Biochemist: The target is a glutaredoxin family protein from Wielerella bovis: MKKSSIMLFISLAMFACSSEVSYKTEDVQALAQSVKAHEITLYGTADCIYCTQAKQWLNQNQFAFTDCDINNNAQCAAQFKHHQGYGTPLIVIQRHGKQHIMRNGFDSDEFLLALQSGK

The starting nanobody is: QVQLVESGGGSVQAGGSLRLSCAASGSIDSMFRLGWYRQAPGKQRELVAAIDGNGQTLYADFVKGRFTISRDNAKNTVYLQMNSLKPEDTAVYYCKASRIERDTLGKQATYWGQGTQVTVSS

Predicted structure:
Amino acid sequence: MKKSSIMLFISLAMFACSSEVSYKTEDVQALAQSVKAHEITLYGTADCIYCTQAKQWLNQNQFAFTDCDINNNAQCAAQFKHHQGYGTPLIVIQRHGKQHIMRNGFDSDEFLLALQSGK
Amino acid sequence: QVQLVESGGGSVQAGGSLRLSCAASGSIDSMFRLGWYRQAPGKQRELVAAIDGNGQTLYADFVKGRFTISRDNAKNTVYLQMNSLKPEDTAVYYCKASRIERDTLGKQATYWGQGTQVTVSS
Repeated sequence: MKKSSIMLFISLAMFACSSEVSYKTEDVQALAQSVKAHEITLYGTADCIYCTQAKQWLNQNQFAFTDCDINNNAQCAAQFKHHQGYGTPLIVIQRHGKQHIMRNGFDSDEFLLALQSGK
Repeated sequence: QVQLVESGGGSVQAGGSLRLSCAASGSIDSMFRLGWYRQAPGKQRELVAAIDGNGQTLYADFVKGRFTISRDNAKNTVYLQMNSLKPEDTAVYYCKASRIERDTLGKQATYWGQGTQVTVSS
């Protein structure tokens, strides 16, 4: 058995998983220019690692959004409960007369598709 | 910790129907977000449909009402009903499951299936 062949296949599989995003950078940038801060609300906490990662992704792609800290803002906490939040981040997208709620963490593919839903 | 196995793929003529199933080895509760992706030869993998624990669904524009995602938590299974199939739907279809932990740190786990081939002939 040759170790080298097995490790090469494992490396390719890992890179294939990391390239699952289907959107081009130019398409994402155009979409970000069309989005207003009130259309995206992120409910989170200051010590939430995946909240920080979601905000980093949004900022890197120049998406405007409303940052709603549920530990330091009573209205944000009430809204989080109203949206049946049970973990952070919770993202609410209100666009084109439709609402999409990401209760199961941030997924960039779902986020980008939800922004375009209802056209 | 969770393994996903797709089934129900195969060959069909254009206009036909297929139902894909994705069985999970572990329990799928309402904290799981479930989805179907596809990858055609020479193309990047793309989201087809997603469903959350509350039954909220999301579909890619190319679906145009032809596909329906559903979940059965008692059977630990997610489905994709594909109707009015076109040759451009030919791809490997992958199941994805992700969940957020109830921990305030927002931990998230992601699992992928190995895929099932769908071939639509004209």

Structural biologist: Every structure and binding change here comes from a computational model, not from measurement.

Biochemist: The first trial is L58S. Numbering sequentially, the binder's Leu58 sits in CDR2, against target His100, Glu110, Leu113 and Ala114. Does the swap help, hurt or do nothing?

Structural biologist: It is predicted to hurt badly. No reliable binding pose emerges. Serine is probably too small and polar to cover the nonpolar patch around target Leu113 and Ala114.

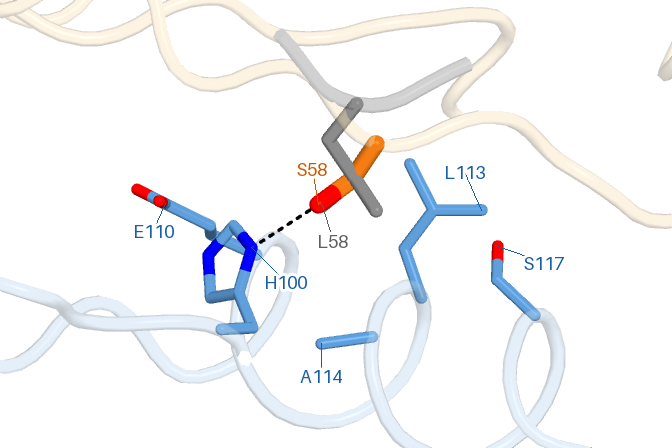
L58S near target His100, Glu110, Leu113 and Ala114, with the old side chain gray, the new one orange and target residues blue. These views use one predicted model apiece and draw its polar contacts as dashes; the text goes by what most predictions agree on, which may be fewer bonds.

Biochemist: Gln56 in CDR2 rests on target His100 and hydrogen-bonds to the Ile101 backbone. Does Q56N cost us any binding?

Structural biologist: Yes, a loss is predicted. Asparagine only grazes target Arg103, and target Glu20 loses its salt bridge with binder Lys96 and packing with binder Trp112. The shorter side chain probably cannot carry its amide to the target backbone.

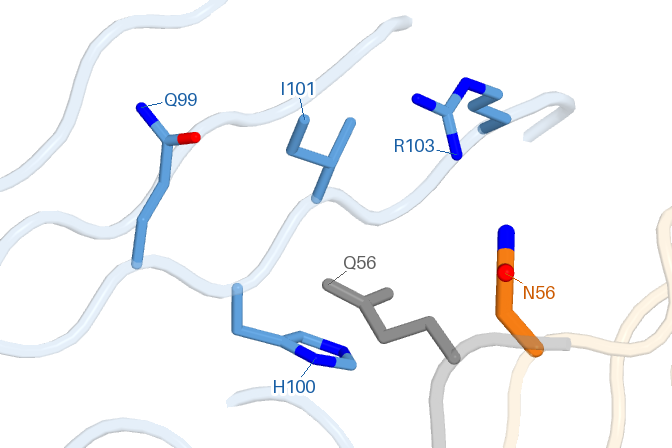
Q56N beside target His100, Ile101 and Arg103.

Biochemist: Asp52 in CDR2 forms a salt bridge with target Arg103, while Gly106 in CDR3 brushes target Tyr50. Should I expect D52L with G106A to boost binding?

Structural biologist: No, expect a steep decline. The nanobody cannot be placed with confidence. Removing the arginine's charged partner is a plausible cause, though this trial cannot separate the swaps.

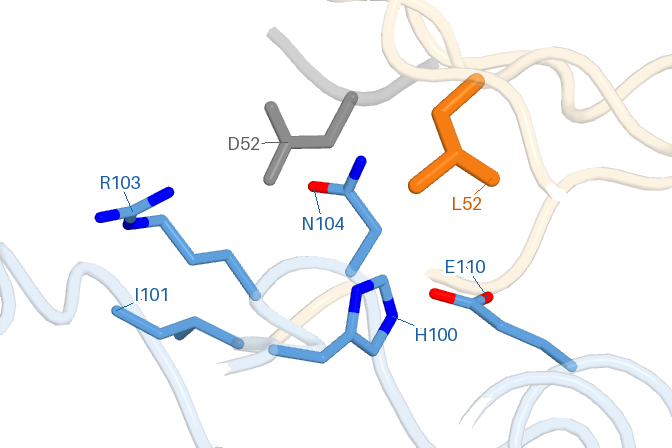
D52L with target His100, Arg103 and Asn104.

Biochemist: Arg102 in CDR3 just reaches target Tyr86. If R102G were made, would binding suffer?

Structural biologist: No, it is predicted to hold about steady, so the starting design remains the incumbent. Glycine keeps the faint contact, though binder Trp112 stops packing against target Glu20. The arginine side chain seems to contribute little here.

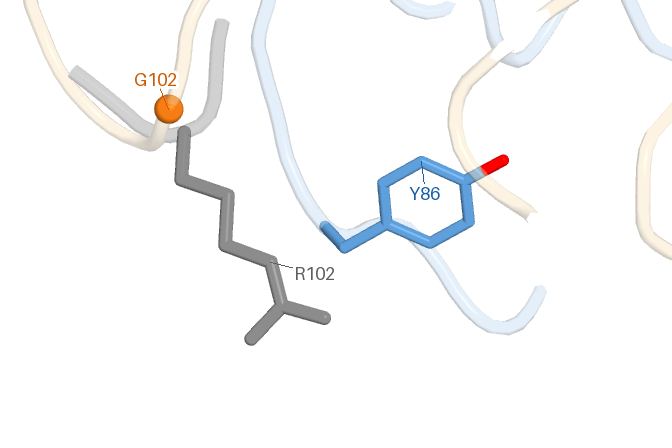
R102G next to target Tyr86.

Biochemist: Assume D52Y is introduced alone, replacing the aspartate that pairs with target Arg103. Is binding predicted to drop?

Structural biologist: Yes, it is predicted to drop sharply, with no dependable pose. Tyrosine, like leucine, is uncharged and bulkier than aspartate, which suggests that this spot needs a compact acid facing the arginine.

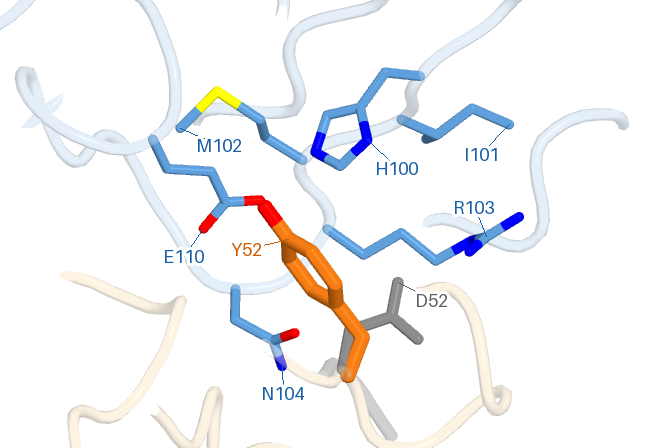
D52Y laid onto the earlier design's pose, with target Met102, Arg103 and Asn104.

Biochemist: Phe32 in CDR1 has no lasting target contact, while Leu58 covers the patch around target Leu113. Is F32W with L58A enhancing, neutral or detrimental for affinity?

Structural biologist: Strongly detrimental, as modelled, and the pose is uncertain. Alanine is nonpolar but short, so it probably leaves the patch uncovered, as serine would. The bulky tryptophan could also contribute.

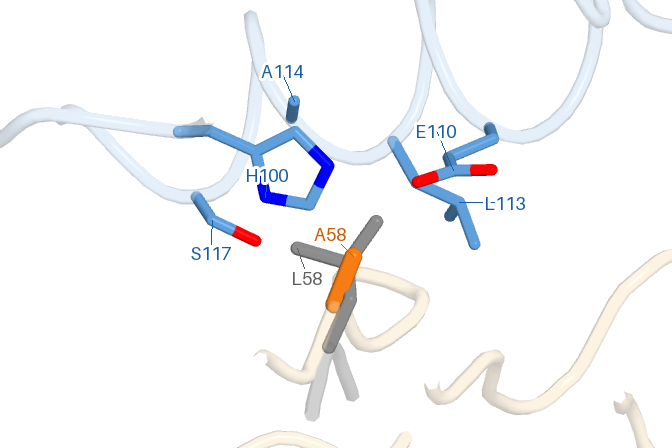
L58A facing target His100, Glu110, Leu113 and Ala114.

Biochemist: Staying with the binder's Phe32, which lacks a steady partner on the target, how would you rate F32H?

Structural biologist: Roughly neutral in the prediction, and it is not kept. Histidine lightly touches target Asn104, while target Glu20 loses its salt bridge and packing with the binder. This position appears peripheral to the interface.

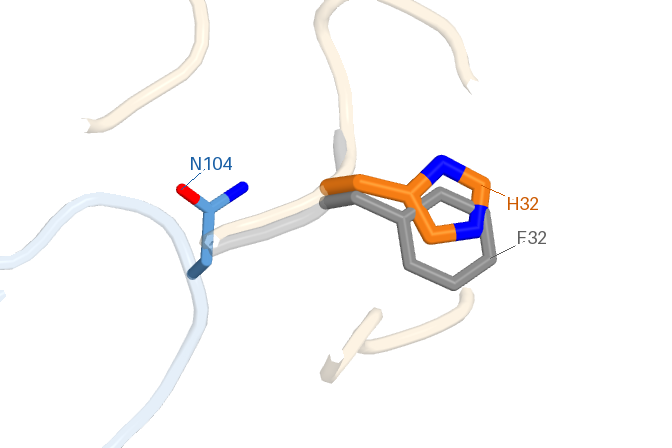
F32H near target Asn104.

Biochemist: Tyr59 in CDR2 skims target Leu113, which the binder's Leu58 packs against. Does L58A with Y59R cost us anything?

Structural biologist: Yes, much of the predicted binding is lost, and no convincing pose remains. Arginine's share is unknown, but every variant that shrinks position 58 fares badly, pointing to lost packing there.

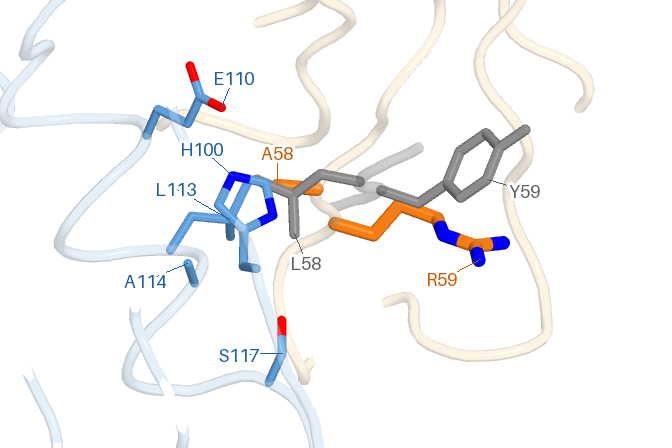
L58A and Y59R with target His100, Leu113, Ala114 and Ser117.

Biochemist: Should I expect a boost from Y59V alone, replacing that tyrosine at the edge of target Leu113?

Structural biologist: No, expect little change, and the incumbent stays. Valine makes the same glancing contact, so the aromatic ring seems dispensable. Elsewhere, binder Leu105 gains packing with target Ile49, but binder Lys64 approaches the like-charged target Lys98 and the salt bridge to target Glu20 disappears.

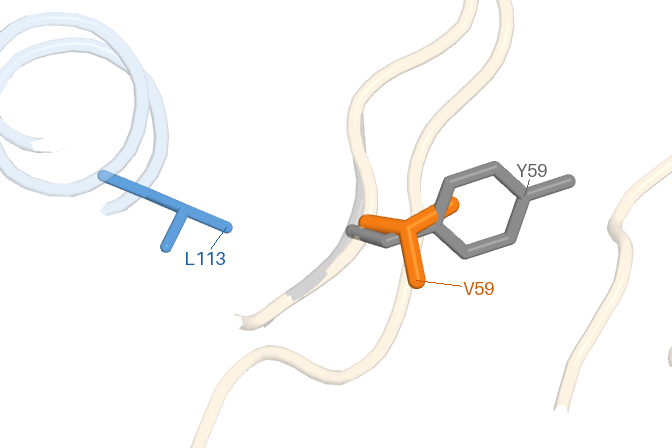
Y59V beside target Leu113.

Biochemist: Binder Leu58 contacts target His100, Glu110, Leu113 and Ala114, and Lys107 in CDR3 grazes target Tyr50. If L58I and K107R were made, would binding suffer?

Structural biologist: No, predicted binding improves, and both swaps enter the incumbent. Ile58 keeps those partners except Glu110, while Arg107 has no steady target contact. Binder Arg33 gains packing with target Asp107 and Glu110 but loses its hydrogen bond to the Asn104 backbone. Binder Tyr37 shifts its hydrogen bond from target Asp109 to Asp107, and the salt bridge to target Glu20 goes.

Isoleucine preserves the nonpolar bulk that serine and alanine lack, and its different branching may let neighbors settle better. Still, neither swap can be credited alone.

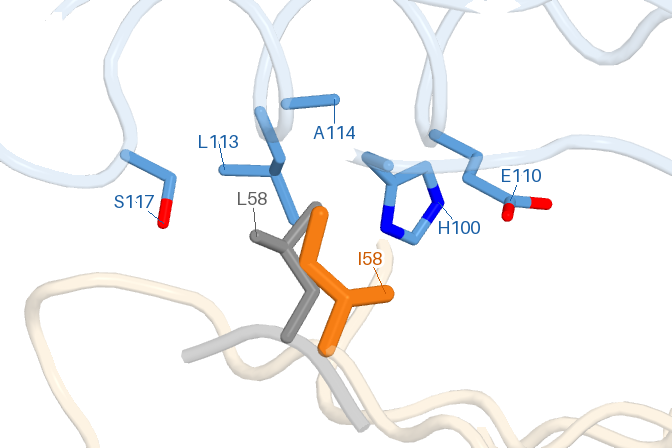
L58I among target His100, Glu110, Leu113 and Ala114.

Biochemist: Binder Gln56 now packs against target His100 and hydrogen-bonds to it and the Ile101 backbone. Assuming Q56E is introduced, is binding predicted to drop?

Structural biologist: Yes, it is predicted to drop. Glutamate keeps the hydrogen bonds and adds a salt bridge to target Arg103, but loses the His100 packing. The contacts do not readily explain the decline. Perhaps stripping water from the new charge costs more than the bridge returns.

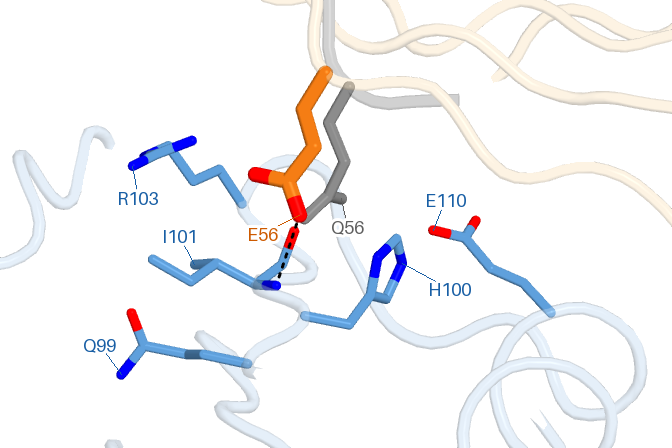
Q56E with target His100, Ile101, Arg103 and Glu110.

Biochemist: Ile100 in CDR3 nestles against the target's loop residues Gly87 and Asn104. How would you classify the effect of I100Y on affinity?

Structural biologist: Highly detrimental, by prediction. Tyrosine lies against target Thr88, Pro89, Asn104 and Gly105 and hydrogen-bonds to the Gly105 backbone. Binder Gln108 gains a backbone hydrogen bond to target Tyr50, but binder Thr104 loses its packing against target Thr88. The large ring may displace CDR3 from a better fit.

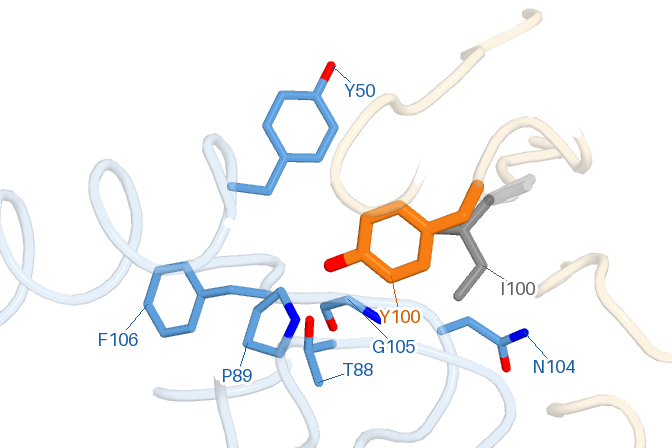
I100Y, with the old binder laid onto the new pose, near target Thr88, Pro89, Asn104 and Gly105.

Biochemist: Ser98 in CDR3 hardly reaches target Asn104. Rate S98L: helps, hurts or neutral?

Structural biologist: It is predicted to help, and joins the incumbent. Leucine lies against target Asn104 and Gly105. Binder Tyr37 regains its hydrogen bond to target Asp109, the backbone of binder Gly53 bonds to target Asn104, and binder Ile100 adds packing with target Thr88. Leucine probably fills a space that serine leaves open, steadying the surrounding loops.

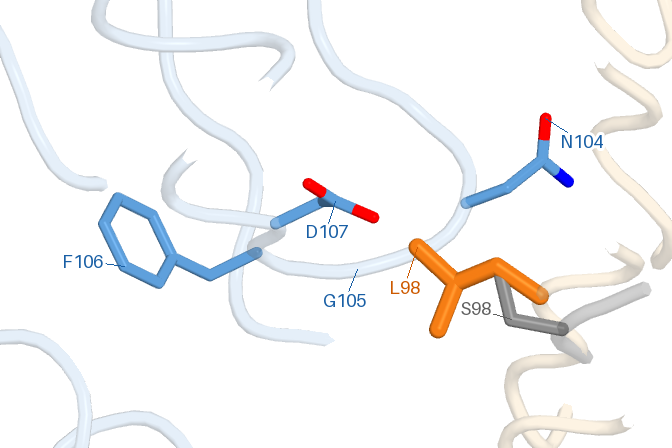
S98L alongside target Asn104, Gly105, Phe106 and Asp107.

Biochemist: Binder Ile100 now rests on target Gly87, Thr88 and Asn104, and binder Arg102 on target Tyr86. Does I100Y with R102Y cost us binding?

Structural biologist: Yes, the computed loss is large. Tyr102 retains the Tyr86 contact. Tyr100 meets target Asn104 and Gly105 and hydrogen-bonds to the Phe106 backbone, but leaves Gly87 and Thr88. Binder Leu98 trades target Asn104 for Asp107, and the hydrogen bonds from binder Tyr37 to target Asp107 and binder Gly53 to target Asn104 vanish. Given its earlier showing, Tyr100 is the likelier cause.

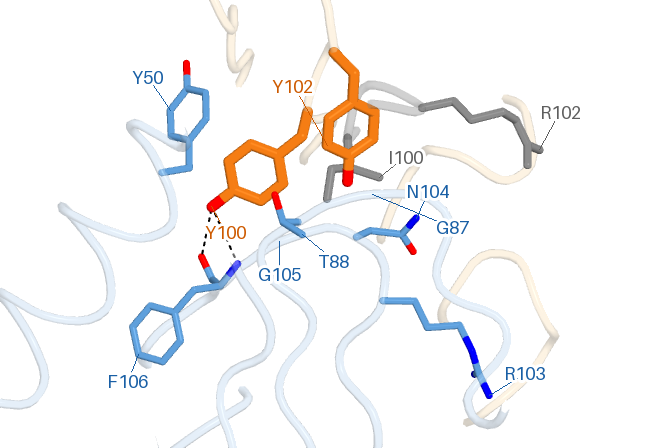
I100Y and R102Y with target Gly87, Thr88, Asn104 and Phe106.

Biochemist: Should I expect I100Y alone to boost this incumbent, where isoleucine spans target Gly87, Thr88 and Asn104?

Structural biologist: No, expect a severe decline even without R102Y. Tyrosine keeps only Asn104. The backbone hydrogen bonds from binder Gly53 to target Asn104 and binder Gly106 to target Tyr50 disappear, as does binder Thr104's packing with target Thr88. The ring sits differently in each variant, suggesting that it fits poorly between these target loops.

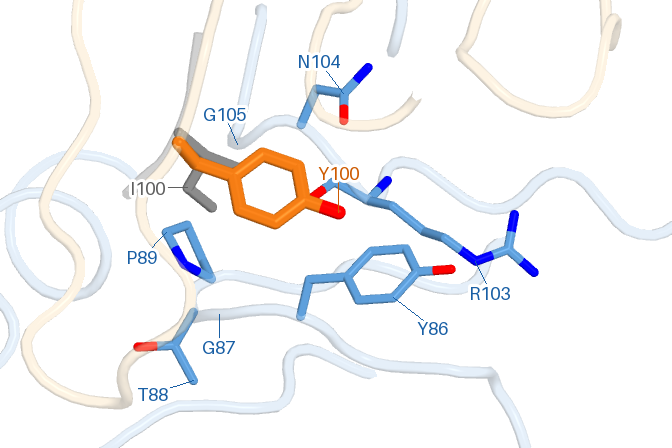
I100Y amid target Gly87, Thr88, Pro89 and Asn104.

Biochemist: In this incumbent, Gln56 has no consistent target contact. If Q56E were made here, would binding suffer?

Structural biologist: Yes, it is predicted to suffer. Glutamate hydrogen-bonds to target His100 and forms a salt bridge with Arg103, while binder Leu98 loses its packing against target Asn104. Again the contacts give no clear explanation. Since binder Asp52 already pairs with that arginine, another acid may bring more repulsion and dehydration cost than benefit.

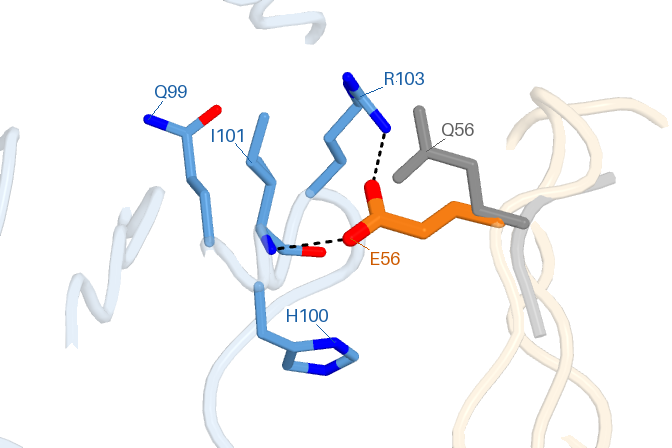
Q56E near target Gln99, His100, Ile101 and Arg103.

Biochemist: Which design comes out best overall?

Structural biologist: The one carrying L58I, S98L and K107R. Its predicted binding is far better than the starting design's, with moderate confidence in the modelled interface. Its sequence is: QVQLVESGGGSVQAGGSLRLSCAASGSIDSMFRLGWYRQAPGKQRELVAAIDGNGQTIYADFVKGRFTISRDNAKNTVYLQMNSLKPEDTAVYYCKALRIERDTLGRQATYWGQGTQVTVSS

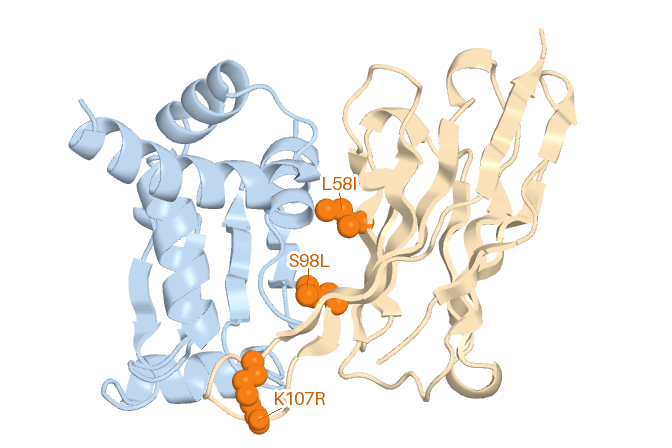
The whole final complex, with the target pale blue, the binder pale orange and the side chains changed by L58I, S98L and K107R as orange spheres.

Biochemist: What does this target want from a binder?

Structural biologist: The predictions favor medium-sized, branched nonpolar side chains on the binder: Ile58 against target His100, Leu113 and Ala114, Leu98 against target Asn104 and Gly105, and Ile100 between target Gly87, Thr88 and Asn104. They also favor a compact acid, Asp52, opposite target Arg103.

Around these, binder Arg33, Tyr37 and Lys96 meet the target's acidic Asp107, Asp109 and Glu110, and the CDR3 backbone hydrogen-bonds to target Thr45, Ile49, Tyr50 and Thr88, though no trial isolates those contacts. Binder positions 32, 59 and 102 look more forgiving, each tolerating a swap in the starting design.

The predictions argue against small residues at 58, bulky uncharged ones at 52, tyrosine at 100, and asparagine or glutamate in place of Gln56. An added salt bridge or hydrogen bond is no guarantee of better predicted binding, so judge each by what happens to the packing around it.